The target was a tRNA methyltransferase from Bacillota, possibly a single domain of the enzyme. The site was largely helical and hydrophobic, formed by the N-terminal region and a stretch near the C-terminus.

Target sequence: MSTFIKGLIKNKLKQISVDELVNYGKEYGFTLTQTEAKQIINYLHQKPIDPFTSNGREVMFRDLARITDLETARKAQKVFYKLIKSYGVEHLFDE

Starting design, a 90-residue minibinder: SPLLQPAAILVYPLLFHPPPGPRNIRRTRRAIRRAKRESRRLLREARTEDEREGAQAALILLDRAEAQGGGATEEQVEELMRMLREFMRR

The predicted pose of the binder on its target:
């Protein structure tokens, strides 16, 4: 698998704006407040994130639940796994 | 790699989700054409399969941006190319 694609994903997570995050969230059925979005952005900037491993994602979803709520984090997890399965790219995230 | 195209399609909206505000479609189209030429050059110069897949991924993304007609900005295209150039220099 191309490490360029993984680099694109990680770079986007580190550089996503508040407006982008809110707009992406709306497309997937989330209604994030400006405060929540800002806190998620700060989290993505400050913490080492690893979306390509099971443990790294578990940490990220746990921290999302703290920033927002458990329902939002569970929905994000469900959306993520449904999305990668529908594209057949589970292997990209199978570390 | 058979996963290259699906993986590129997955990341496309992350890179090229239109921001609110005005966009210059003609400048974006020109930027895409320049980026595709550079990506094809980088593909010819690639020395590893990982480098080839990187340049191929960029071409897939740029082809989609071109076909969409209004989904990308010049800035987004230039950011993609900055990342590809950096990747190819490793």
């Amino acid at each position: 698998m191309s490490t360029f694609i993984k680099g694109l994903i990680k770079n986007k997570l580190k550089q996503i704006s508040v407006d982008e995050l809110v707009n992406y969230g709306k497309e997937y059925g989330f209604t994030l407040t400006q405060t929540e979005a800002k806190q998620i952005i700060n989290y993505l900037h400050q913490k080492p994130i690893d979306p390509f491993t099971s443990n790294g994602r578990e940490v990220m979803f746990r921290d999302l639940a703290r920033i927002t709520d458990l329902e939002t984090a569970r929905k994000a997890q469900k959306v993520f796994y449904k999305l990668i399965k529908s594209y057949g790219v589970e292997h990209l995230f199978d570390e | 790699s058979p996963l290259l195209q699906p993986a590129a399609i997955l990341v496309y909206p992350l890179l090229f989700h239109p921001p609110p505000g005005p966009r210059n479609i003609r400048r974006t189209r020109r930027a895409i054409r320049r980026a595709k030429r550079e990506s094809r050059r980088l593909l010819r110069e690639a020395r590893t399969e990982d480098e080839r897949e990187g340049a191929q991924a960029a071409l897939i993304l740029l082809d989609r941006a071109e076909a969409q007609g209004g989904g990308a900005t010049e800035e987004q295209v230039e950011e993609l190319m900055r990342m590809l150039r950096e990747f190819m220099r490793r």

All structures and binding effects came from computation, not from measurement. Each variant was built on the best design so far, the incumbent, and compared with it.

With p.Leu10Phe + p.Phe87Tyr, the binder was predicted to bind more strongly. In the first helix, Leu10 had touched the target's Leu83, Tyr87 and Phe93, and the larger phenylalanine added Ile9, Ile84 and Val89. In the fourth helix, the binder's new Tyr87 kept its packing on the target's Thr3 and Phe4 and gained a hydrogen bond to Thr3. Either gain may have outweighed two lost contacts with the target's Tyr24. The variant became the incumbent.

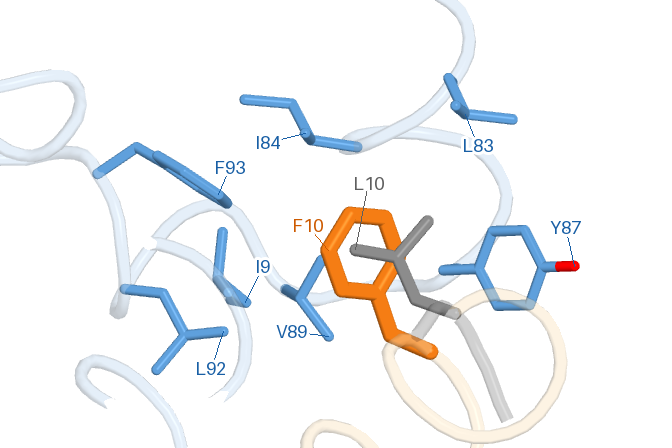
Close-up of p.Leu10Phe, old side chain gray and new orange, with target residues including Ile9, Ile84, Tyr87 and Phe93 in blue. Each close-up shows one of several predicted models, with close polar atoms joined by dashes; the description keeps to bonds found in a majority of the models.

The incumbent was changed by p.Ala57Ile + p.Leu84Ile. What followed for predicted binding was impairment. In the third helix, Ile57 added the target's Phe4 to alanine's contact with Ile5, while the binder's residue 84 stayed on Phe4. The binder's Leu80 lost the target's Leu8, suggesting that the branched side chains disturbed nearby packing.

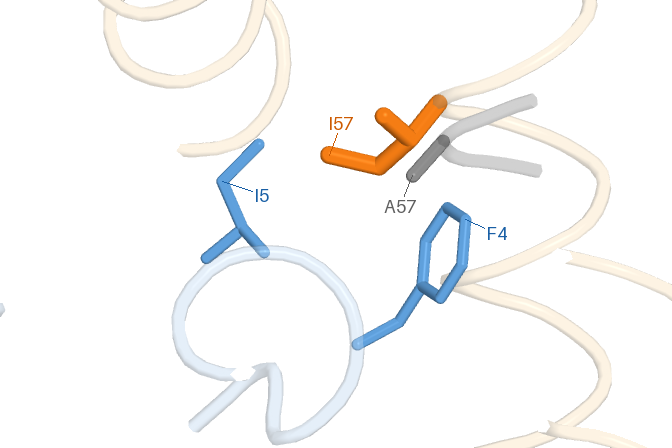
Close-up of p.Ala57Ile beside the target's Phe4 and Ile5.

In brief, p.Ala57Arg + p.Arg82Tyr was predicted to be far worse. No reliable binding arrangement emerged. The binder's Arg82 had only grazed the target's Asn11, whereas Ala57 had rested on its Ile5, so a long, charged side chain on that hydrophobic surface was the likelier cause.

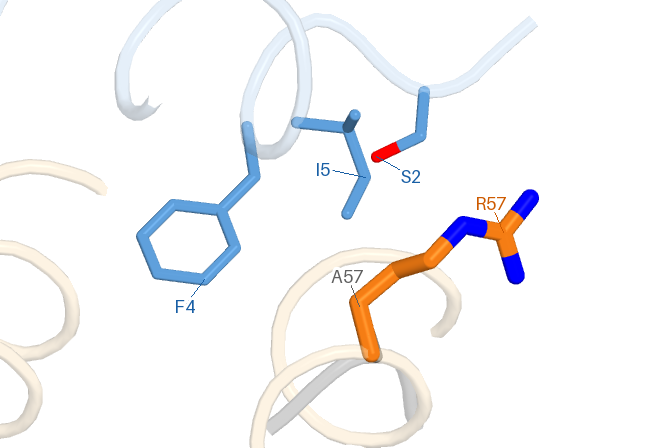
The p.Ala57Arg mutation overlaid on the incumbent's pose, near the target's Ser2, Phe4 and Ile5.

Carrying p.Phe10Ile + p.Arg90Thr, the binder was expected to bind much less strongly. Of phenylalanine's partners on the target, Ile10 retained only Tyr87 and Val89. The binder's terminal residue 90 made no lasting contact in either form, which pointed to isoleucine's shorter reach.

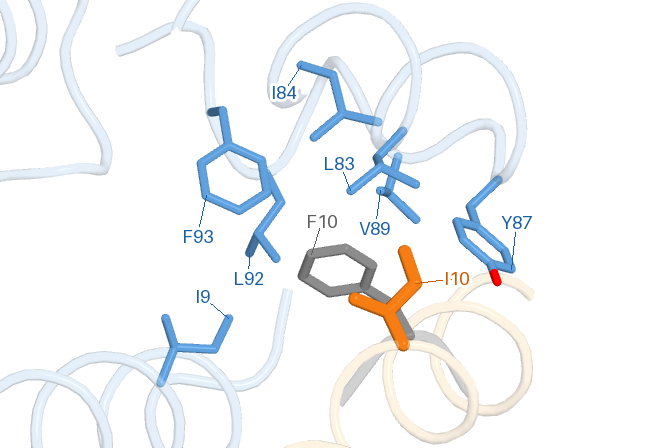
Close-up of p.Phe10Ile among the target's Ile9, Leu83, Ile84, Tyr87, Val89 and Phe93.

The mutations p.Leu3Pro + p.Phe10Leu + p.Met83Ala + p.Tyr87Phe led to an impairment of predicted binding. The binder's Leu10 reached only the target's Tyr87 and Phe93, and Phe87 lacked the hydroxyl that had bonded to the target's Thr3. Pro3 gave up the target's His91, and Ala83 traded its Leu8 and Asn11 for Phe4. Any of these losses could have contributed.

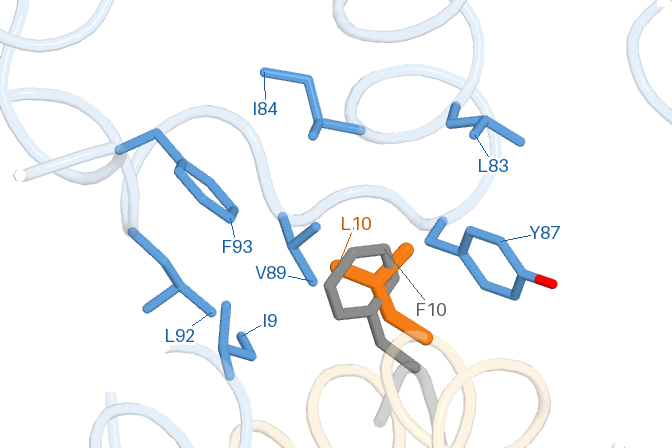
Close-up of p.Phe10Leu with the target's Leu83, Tyr87 and Phe93.

The one-word forecast for p.Ala7Met + p.Val11Ile + p.Gly54Ala + p.Ala57Phe was worse. Yet every enlarged side chain gained contacts with the target: Met7 with Val89 and His91, Ile11 with Ile5, Ala54 with Phe4, and Phe57 with Phe4 and Leu8. Meanwhile the binder's Leu80 left the target's Phe4, and its Glu53 lost a hydrogen bond to the backbone of the target's Ser2. The added bulk may have displaced useful packing.

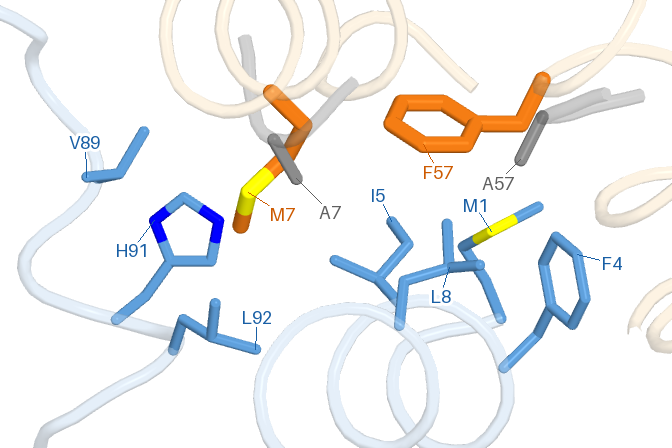
Close-up of p.Ala7Met and p.Ala57Phe with the target's Phe4, Ile5, Leu8, Val89, His91 and Leu92.

Given p.Ala7Val + p.Leu84Trp, the binder was predicted to bind far more weakly. Val7 kept alanine's partners, the target's Ile5 and Leu92, and added Val89. Trp84 still met the target's Phe4, but the binder's Leu80 no longer did. Crowding by the indole was plausible, although the contacts hardly explained so large a decline.

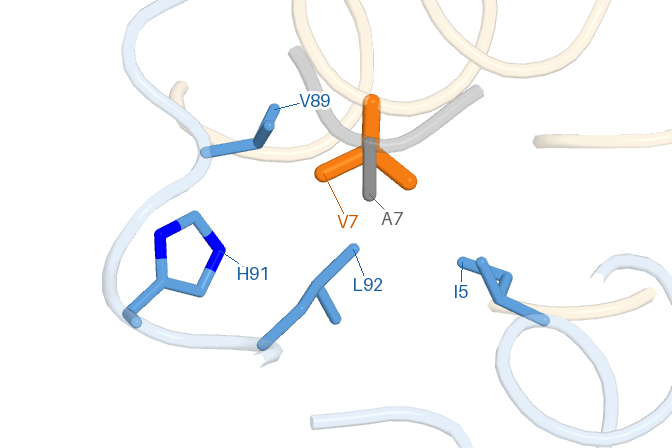
Close-up of p.Ala7Val near the target's Ile5, Val89 and Leu92.

The incumbent was altered by p.Ala8Arg + p.Arg90Lys. The computed consequence for binding was severe impairment. The binder's Ala8 had only brushed the target's Ile5, and neither new residue made a steady contact, so the interface offered no clear explanation.

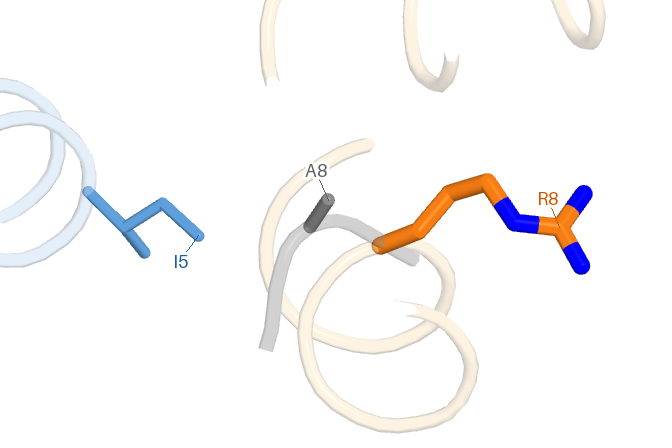
Close-up of p.Ala8Arg near the target's Ile5.

Put briefly, the prediction for p.His17Asn + p.Leu61Asn was much worse. His17, in a binder loop, had hydrogen-bonded to the target's Glu20, whereas asparagine merely grazed its Tyr24. Asn61 lost leucine's faint contact with the target's Leu8. The binder's Phe10 and Leu80 also each lost a partner, so a polar residue in the third helix may have unsettled the hydrophobic face.

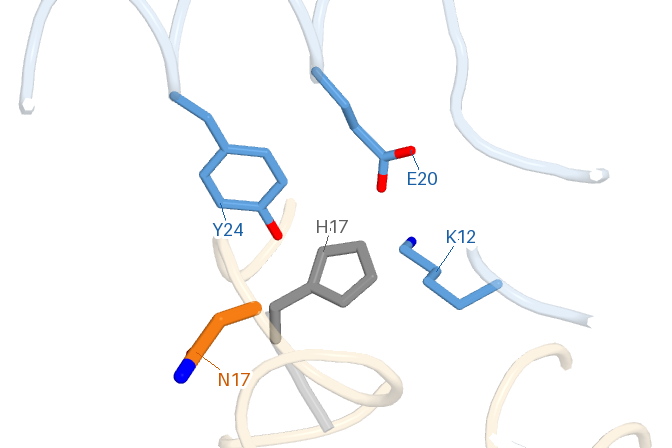
Close-up of p.His17Asn with the target's Lys12, Glu20 and Tyr24.

With p.Leu84Val + p.Arg90Ala, the binder was expected to bind less strongly. Val84 remained on the target's Phe4, and Ala90 stayed clear of the interface. However, the binder's Ala57 shifted from the target's Ile5 to Phe4, and Leu80 lost the target's Leu8. Like isoleucine and tryptophan, valine seemed to support the neighboring packing less well than leucine.

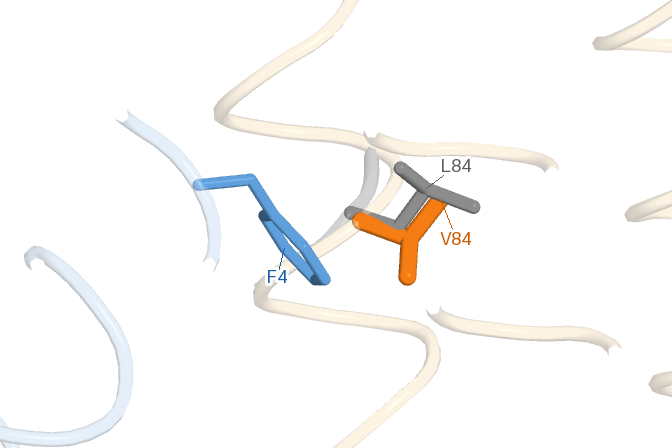
Close-up of p.Leu84Val against the target's Phe4.

The binder was changed by p.Phe10Trp + p.Glu53Tyr + p.Ala57Lys + p.Tyr87Arg. What followed was a steep fall in predicted binding. The complex could not be modelled with confidence. The variant had replaced the binder's hydrogen-bonding partners for the target's Ser2 and Thr3, enlarged a well-packed ring and introduced charges that would have faced its Phe4 and Ile5. These effects could not be separated.

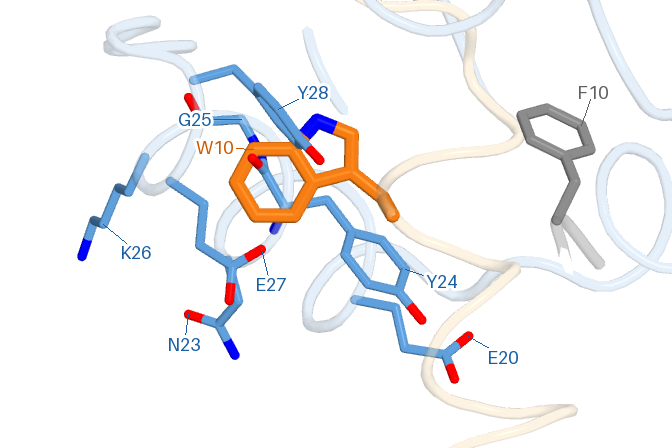
The p.Phe10Trp mutation overlaid on the incumbent's pose, with the target's Glu20, Tyr24, Glu27 and Tyr28.

In a word, p.Ala7Ser + p.Ala57Leu was predicted to be worse. Ser7 exchanged packing on the target's Ile5 and Leu92 for a hydrogen bond to its His91, probably a poor trade on so nonpolar a surface. Leu57 added the target's Phe4, but the binder's Glu53 lost its bond to the target's Ser2.

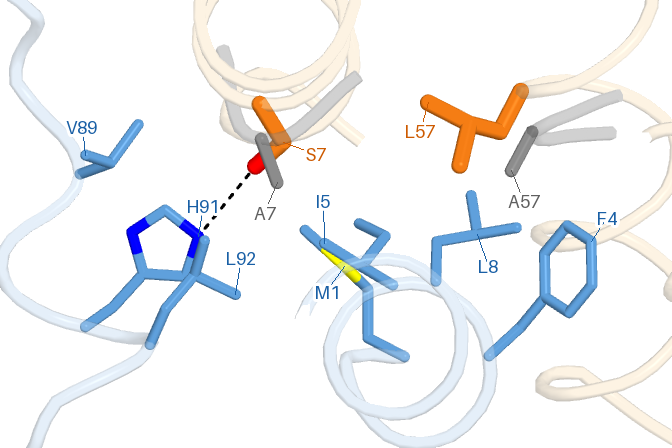
Close-up of p.Ala7Ser and p.Ala57Leu with the target's Phe4, Ile5, His91 and Leu92.

Bearing p.Ala7Val + p.Ile9Phe + p.Phe10Ile + p.Leu80Tyr, the binder was predicted to bind much less strongly. Its position on the target was uncertain. Val7 and Ile10 had each appeared in a much weaker variant already, and aromatic rings now replaced the binder's Ile9, which had lain on the target's Tyr87, and Leu80, which had spanned its Phe4 and Leu8. Hydrophobicity without a matching shape was apparently insufficient.

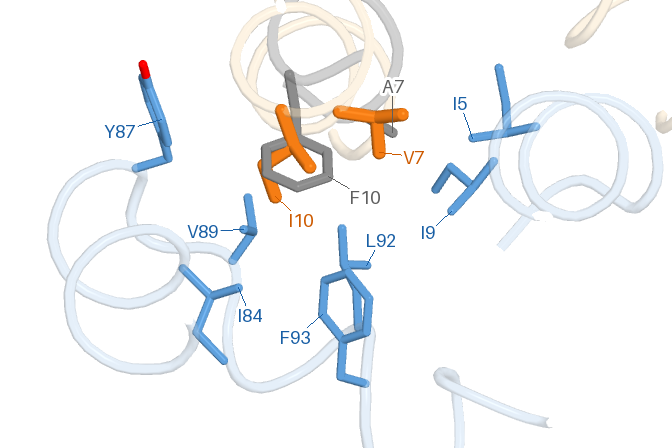
Close-up of p.Phe10Ile and p.Ala7Val with the target's Ile5, Ile9, Tyr87, Val89 and Leu92.

The mutations p.Phe10Leu + p.Leu15Met + p.His17Ala + p.Leu61Arg brought a marked impairment of computed binding. No dependable complex was obtained. The variant had shrunk the binder's residue 10, removed the histidine bonded to the target's Glu20 and replaced two leucines near the target's Leu8, one with a charged residue. No single cause could be assigned.

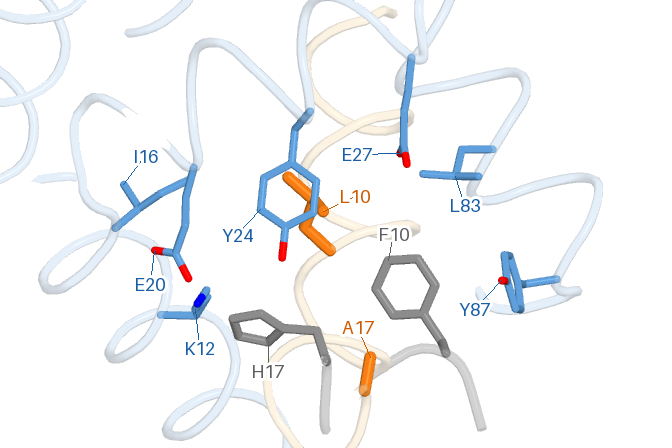
The p.Phe10Leu and p.His17Ala mutations overlaid on the incumbent's pose, with the target's Glu20, Tyr24, Leu83 and Tyr87.

Reduced to a word, the prediction for p.Ala7Leu + p.Phe10Met was better. Leu7 kept the target's Ile5 and Leu92 and added Met1 and Phe93. Met10 preserved all of phenylalanine's partners except the target's Ile9, perhaps because its long, flexible chain could adapt beside the leucine. The binder's Pro6 also met the target's Val89, and Leu14 regained a backbone hydrogen bond to the target's Tyr24. Both mutations passed into the new incumbent.

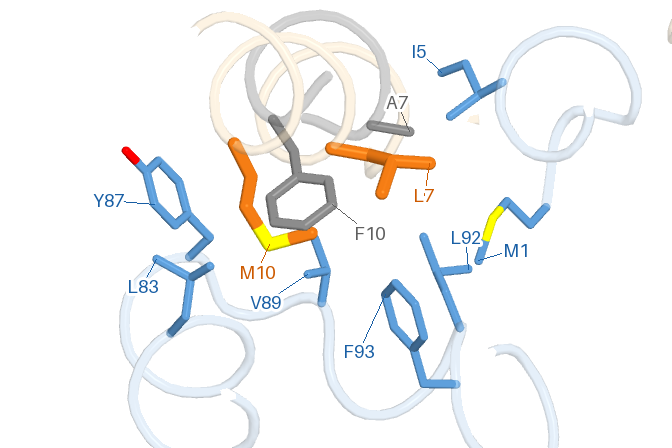
Close-up of p.Phe10Met and p.Ala7Leu with the target's Met1, Ile5, Leu83, Tyr87, Val89, Leu92 and Phe93.

With p.Ile9Arg + p.His17Pro + p.Met83Gln + p.Arg90Gln, the binder was predicted to bind more strongly. Gln83 kept methionine's packing on the target's Leu8 and Asn11, and its amide added a hydrogen bond to Asn11. Arg9 lay on the target's Tyr87 as isoleucine had, and Gln90 made no steady contact. Pro17 gave up histidine's packing on the target's Tyr24 and bond to its Glu27, and the binder's Asp50 lost its bonds to the target's Thr3. The new amide bond may have helped, but the contacts only partly explained the gain. All four mutations were kept.

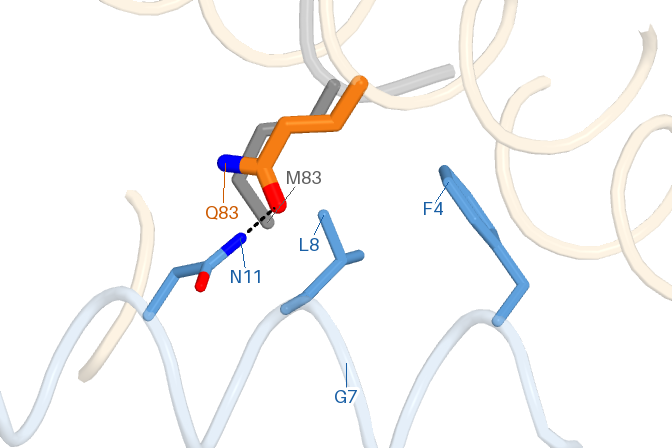
Close-up of p.Met83Gln with the target's Phe4, Gly7, Leu8 and Asn11.

This variant was the best overall, with a confidently modelled interface and far better predicted binding than the start. It carried p.Ala7Leu + p.Ile9Arg + p.Leu10Met + p.His17Pro + p.Met83Gln + p.Phe87Tyr + p.Arg90Gln.

Final design: SPLLQPLARMVYPLLFPPPPGPRNIRRTRRAIRRAKRESRRLLREARTEDEREGAQAALILLDRAEAQGGGATEEQVEELMRQLREYMRQ

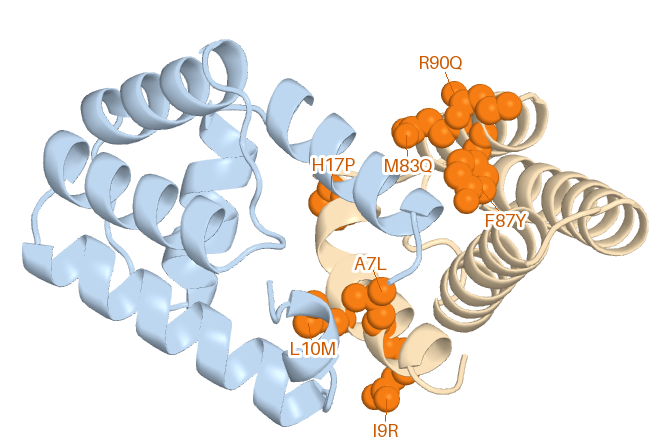
The whole final complex, target pale blue and binder pale orange, with side chains that differ from the start as orange spheres.

The predictions favored a binder whose first helix covered the target's hydrophobic cluster. Binder position 10 called for a far-reaching nonpolar side chain, methionine or phenylalanine, against the target's Leu83, Ile84, Tyr87, Val89 and Phe93. Leucine at position 7, paired with Met10, suited the target's Ile5 and Leu92, while the binder's Val11 and Leu14 covered the target's Ile9. Around the target's Phe4, Ile5 and Leu8, the preferred binder residues were a small Ala57 and leucines at 80 and 84. At the polar margins, glutamine at binder position 83 suited the target's Asn11 and tyrosine at 87 its Thr3.

Among binder positions, the predictions disfavored anything larger than alanine at 57, substitutes for leucine at 84, polar residues at 61, valine or serine at 7, and isoleucine or leucine at 10. Because mutations were always tested together, these preferences remained inferences.